The target is ModE, a molybdenum transport protein from Enterobacterales. The sequence used here may cover just one domain.

Target sequence: MQQHVDVLLADGKTRLKVALTAQSGERLGLEEGKEVLILLKAPWVGITQDATIARAADNQLSGTISHIERSAEQCEVLMALPDGQTLCATIPAADAATLKEGDDVIAWFNADSVIIATLC

The binder is a nanobody, and both chains are numbered sequentially rather than by an antibody scheme.

Starting design: AVQLQASGGGFVQPGGSLRLSCAASGFTFSDYRMGWFRQAPGKEREFVSYIFRKIPATYYEDSVKGRFTISRDNSKNTVYLQMNSLRAEDTATYYCAAQNSKYLGLNPGDFDYWGQGTQVTVSS

The predicted pose of the binder on its target:
Amino acid sequence: MQQHVDVLLADGKTRLKVALTAQSGERLGLEEGKEVLILLKAPWVGITQDATIARAADNQLSGTISHIERSAEQCEVLMALPDGQTLCATIPAADAATLKEGDDVIAWFNADSVIIATLC
Amino acid sequence: AVQLQASGGGFVQPGGSLRLSCAASGFTFSDYRMGWFRQAPGKEREFVSYIFRKIPATYYEDSVKGRFTISRDNSKNTVYLQMNSLRAEDTATYYCAAQNSKYLGLNPGDFDYWGQGTQVTVSS
């Protein structure tokens, strides 16, 4: 059985939904206020400027493209967040065709694409 | 010459509302992210709210979330701050600011242009 937990990011303003089993939550000792690490695999993160696409996902993070590394099939997009952190997404080259450094974008991903780790 | 002209401040009782406006000129408004900051006497200038330039995304300081709403109208080169449920601790000079850096940030030093401010005073 999966359940969702809310994780408040270090900016104090952004909440992410994270899906995990009750057993995983118990093993990690998750409780309100516990500090955790959030990991996202770059291929599991979408990038869009279309809010309707982004709102179909469980989570959205907004920011600005700081760097794009282009290859024939895929592009690596680095996105600066308002709190100074950087998010990396790997998307098909076709999806990045109109994107450039300095563009405001929305990263979107589902609750089951988020990995929680503890520091203990 | 770049100008950001903030207006709409005033005196209001606790629980009241005000709408601030910030009219921009001298730059391409739609290329800039916009923010509101505030400064009470003897305190540092603090982030209040922020709106992106090309996507419908906003950010708010925790203490104003749910009470304040930032918006923009690119056809009028204007950013707004609707302030509801005002409290005494909201008393401050409110400044609008504009940012066009590819490096995003919420600190005052991350903003290129600043308005002169408009005073908001909340008291019984």

The site consists mostly of strands and loops. Target S62, G63 and T64 offer hydrogen-bonding groups near the acidic D104, while A80, L81 and P82 form a nonpolar patch. All structures and binding effects described here are inferred by computation, not observed.

In the starting design, binder R33 in CDR1 and R53 in CDR2 form salt bridges with target D104. Binder F52, also in CDR2, lies against the S62 strand, and CDR3 reaches the nonpolar patch.

Trial 1 swaps P to D at position 56 and Y to K at position 103. Binder P56 rests on target A51, while Y103 has no steady partner. Predicted binding is about unchanged, and neither swap is kept. The aspartate forms a salt bridge with target R55, but binder K102 loses its bridge to target E101, which may cancel the gain.

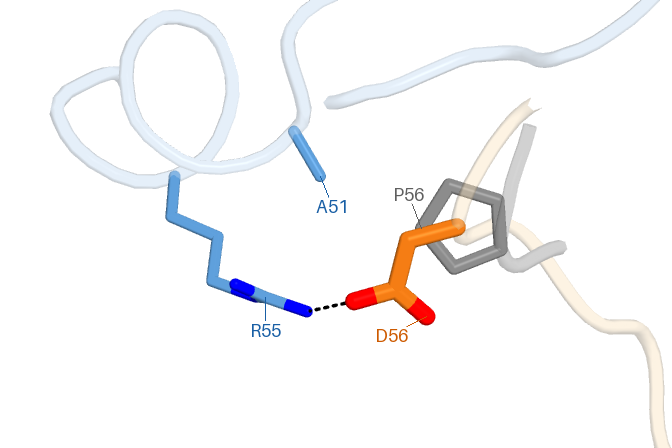
P to D at position 56 beside target A51 and R55, with the old side chain gray, the new one orange and target residues blue. The close-ups each come from a single predicted structure, whose polar contacts are dashed; only those that persist from model to model count as bonds in the text.

Trial 2 swaps F to Y at position 52 and L to P at position 104. The phenylalanine touches target S62, G63 and D104, and the leucine touches L81 and P82. Computed binding goes up, and both swaps carry forward in the best design so far. The tyrosine preserves the ring's packing and adds hydrogen bonds to the backbone of target S62 and G63. The proline sits against target T64 and P82 and may stiffen CDR3. Either swap could account for the gain.

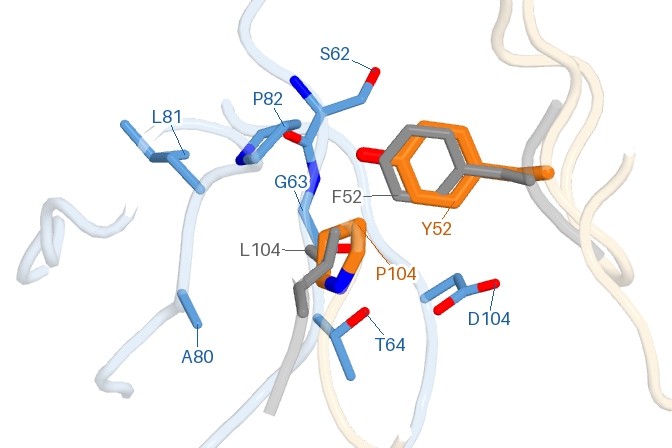
F to Y at position 52 and L to P at position 104, with target S62, G63, T64 and P82.

Trial 3 swaps Y to S at position 59 and P to T at position 104. Both original residues touch target P82, and Y59 also hydrogen-bonds to the backbone of target S62. The modelled interaction gets much weaker. No reliable complex emerges, so lost packing is only a possible cause.

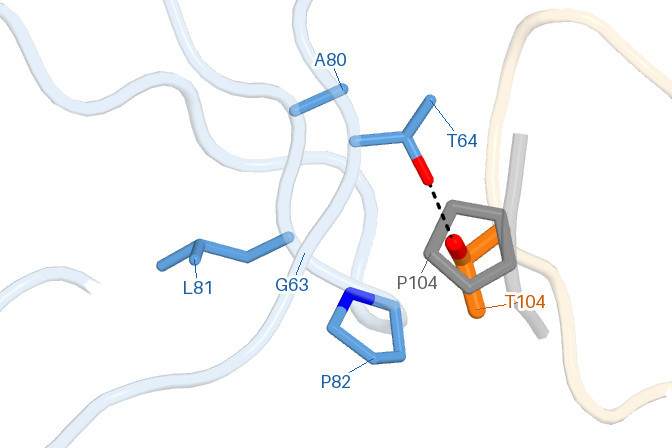
P to T at position 104, near target T64 and P82.

Trial 4 swaps R to H at position 33, where the arginine hydrogen-bonds to target T64 and pairs with D104. This is predicted to be very damaging, and the binder's placement becomes uncertain. Histidine is shorter and mostly neutral, so it probably cannot sustain the salt bridge.

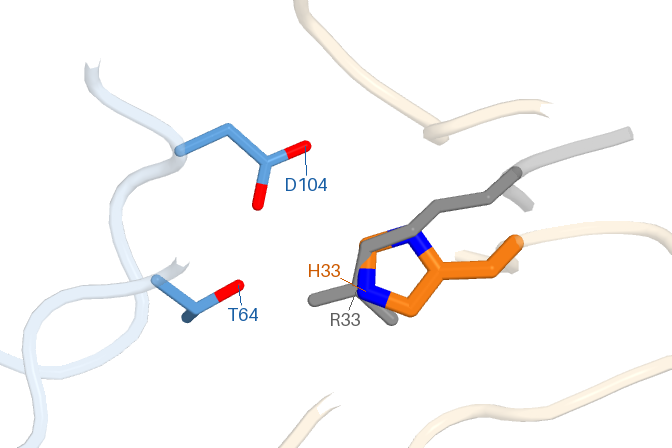
R to H at position 33, with target T64 and D104.

Trial 5 swaps R to N at position 33, the same partner of target T64 and D104. Computed binding goes down sharply, again without a dependable structure. Asparagine can hydrogen-bond, which suggests that polarity cannot substitute for arginine's charge and reach.

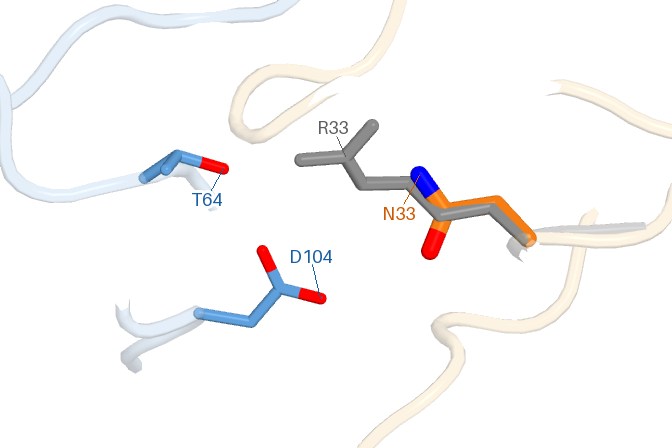
R to N at position 33, overlaid on the earlier design's pose beside target T64 and D104.

Trial 6 combines R to N at position 33 with P to L at position 104, replacing two residues that touch target T64. Predicted binding is greatly reduced, and the complex is unresolved. The asparagine alone already causes a large loss, so the leucine's effect cannot be read.

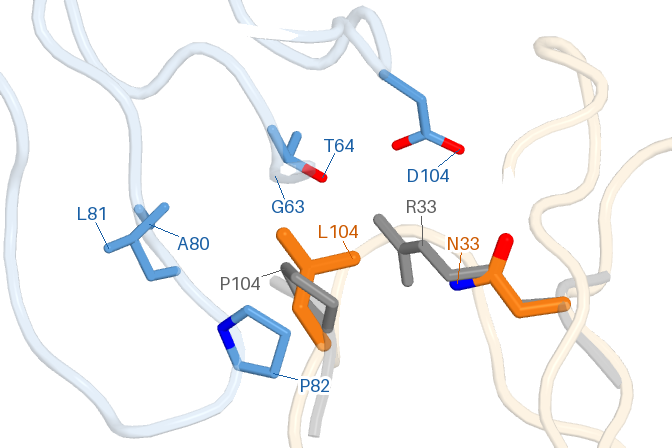
R to N at position 33 and P to L at position 104, overlaid on the earlier pose near target T64, P82 and D104.

Trial 7 swaps Y to F at position 103 and P to R at position 104. In the best design so far, the tyrosine touches target S66 and A80, and the proline T64 and P82. The modelled interaction gets weaker. The phenylalanine shifts onto target T64, L81 and P82, while the arginine finds no lasting contact. A long, charged side chain may suit this patch poorly.

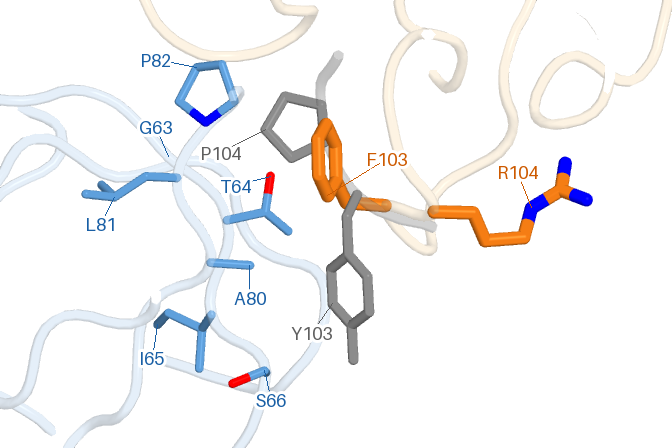
Y to F at position 103 and P to R at position 104, with target T64, S66, A80 and P82.

Trial 8 swaps R to H at position 53 and G to M at position 105. The arginine pairs with target D104 and hydrogen-bonds to the G102 backbone, while the glycine only grazes P82. Computed binding goes down steeply, leaving no trustworthy arrangement. Losing the salt bridge is a plausible cause, though the methionine may contribute.

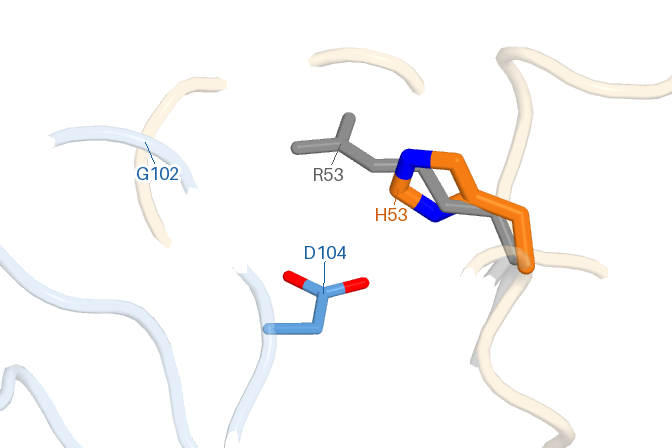
R to H at position 53, overlaid on the earlier pose beside target G102 and D104.

Trial 9 swaps Y to L at position 52 and G to S at position 105. The tyrosine bonds to the backbone of target S62 and G63, and the glycine lies near P82. Predicted binding is much reduced. The leucine still touches target S62 and D104 but loses the hydrogen bonds and the G63 packing. The serine makes as little contact as glycine, so position 52 is the likelier source.

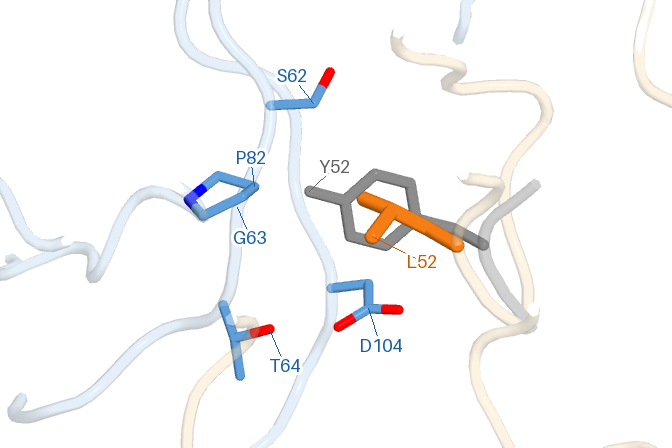
Y to L at position 52, with target S62, G63 and D104.

Trial 10 swaps R to K at position 33 and Y to V at position 52, both contacts of target D104. The pair is predicted to be highly damaging, and the binder cannot be placed reliably. Lysine keeps the charge with less reach, and valine lacks both ring and hydroxyl. Either loss could matter.

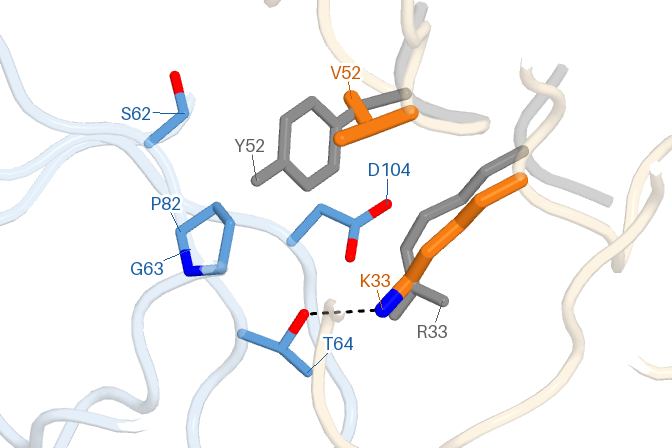
R to K at position 33 and Y to V at position 52, with target S62, T64 and D104.

Trial 11 swaps Y to R at position 59 and Y to V at position 103. The first tyrosine touches target S62 and P82, the second S66 and A80. The swaps are predicted to be tolerated, with no clear gain, and are not kept. The arginine forms a salt bridge with target D11, perhaps offsetting the lost ring contacts, and the valine still reaches A80.

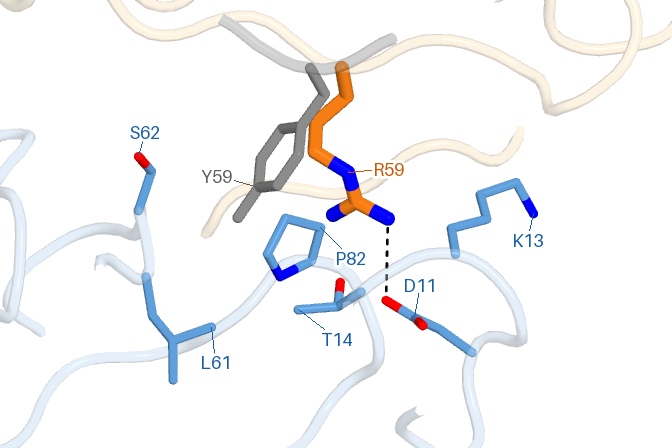
Y to R at position 59, with target D11, S62 and P82.

Trial 12 swaps Y to A at position 52 and Y to R at position 103, removing rings that lie on target G63 and A80, respectively. The modelled interaction gets far weaker, with no credible binding geometry. Alanine probably leaves the strand uncovered, but the arginine's share is unknown.

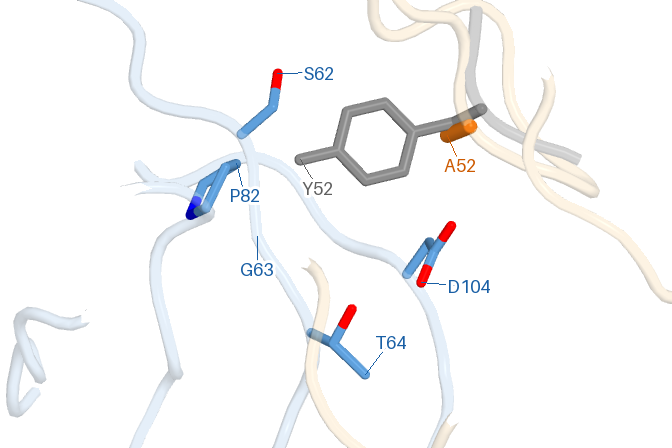
Y to A at position 52, near target S62, G63 and D104.

Trial 13 swaps only Y to P at position 52, against target S62, G63 and D104. Computed binding goes down greatly, and the docking is uncertain. This isolates the position's importance, although proline may distort CDR2 as well as remove contacts.

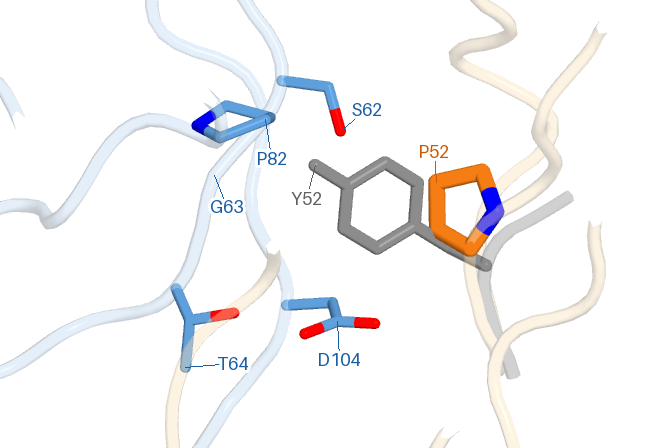
Y to P at position 52, beside target S62, G63 and D104.

Trial 14 swaps Y to S at position 52, on the target's S62 strand, and G to S at position 105, near target P82. Predicted binding is severely reduced, with no clear pose. A hydroxyl on so short a side chain probably cannot reach where tyrosine's does, though the two swaps are not separated.

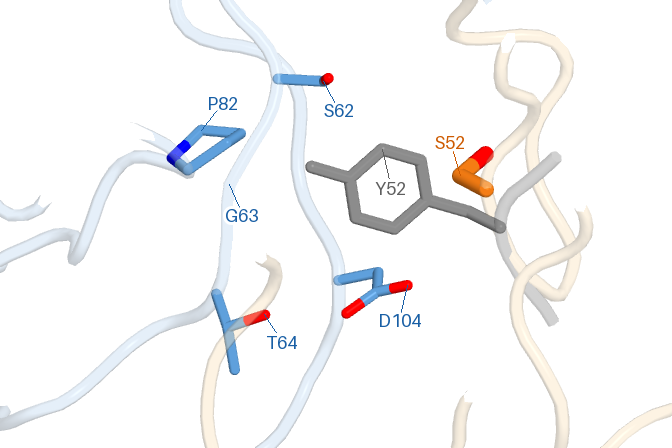
Y to S at position 52, with target S62, G63 and D104.

Trial 15 swaps I to L at position 55 and G to L at position 105. The isoleucine touches target Q49, D104 and V105, while the glycine skims P82. Computed binding goes down. Binder L55 retains those contacts and adds target I106, while binder L105 only brushes target L81, P82 and G84. Elsewhere binder R33 loses its hydrogen bond to target T64, but binder K102 gains polar contacts. The contacts do not clearly explain the decline.

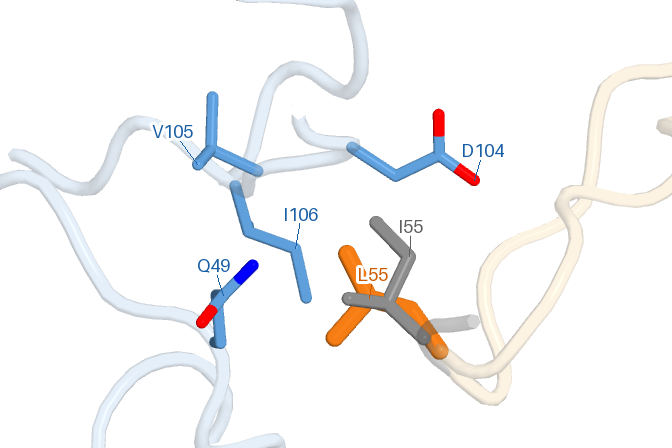
I to L at position 55, with target Q49, D104, V105 and I106.

Trial 16 swaps K to P at position 102, where the lysine makes only glancing contact with target T64. Predicted binding is essentially unchanged, and the lysine stays. The proline is equally peripheral, suggesting that this side chain contributes little here.

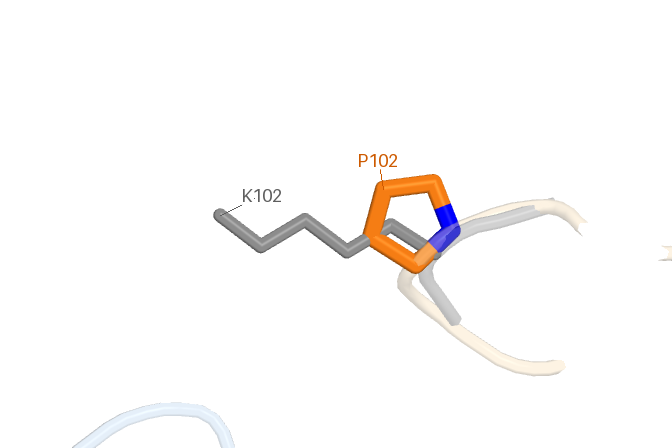
K to P at position 102, with no target residue close enough to draw.

Trial 17 swaps G to F at position 105, where the glycine hardly meets target P82. This is predicted to be advantageous, and it is kept. The ring lies against target P82 and G84, plausibly covering surface that glycine leaves open. Binder K54 and K102 gain backbone hydrogen bonds to target D104 and T64, respectively. Binder Y103 leaves target S66, and binder R33 loses its bond to T64 but keeps its salt bridge.

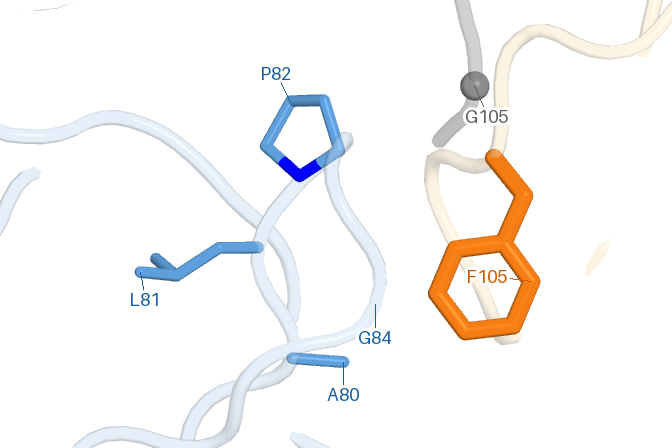
G to F at position 105, with target A80, L81, P82 and G84.

The overall best design carries F to Y at position 52, L to P at position 104 and G to F at position 105. Its predicted binding is greatly improved over the start, and its interface is modelled with moderate confidence.

Final design: AVQLQASGGGFVQPGGSLRLSCAASGFTFSDYRMGWFRQAPGKEREFVSYIYRKIPATYYEDSVKGRFTISRDNSKNTVYLQMNSLRAEDTATYYCAAQNSKYPFLNPGDFDYWGQGTQVTVSS

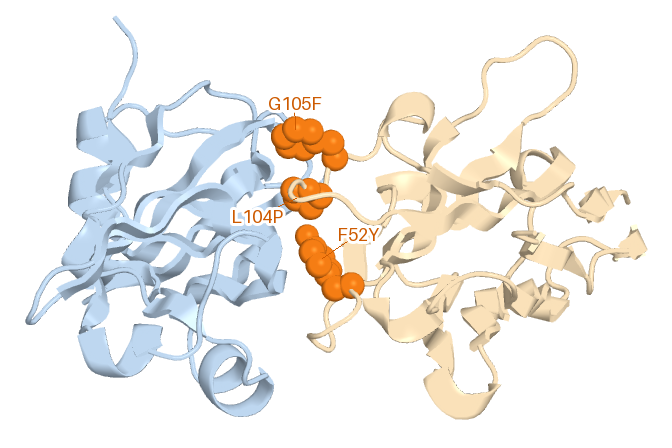
The whole final complex, with the target pale blue, the binder pale orange and side chains that differ from the start as orange spheres.

The predictions favor a binder that meets target D104 with arginines at positions 33 and 53, with the firmer evidence for position 33. At position 52 they favor an aromatic ring, with tyrosine also able to hydrogen-bond to the backbone of target S62 and G63. Around target P82, they favor phenylalanine at binder position 105 and, less certainly, compact proline at 104. Binder positions 56, 59, 102 and 103 appear more permissive. The swaps to avoid are short or neutral residues at 33, nonaromatic residues at 52 and, probably, a long charged side chain at 104.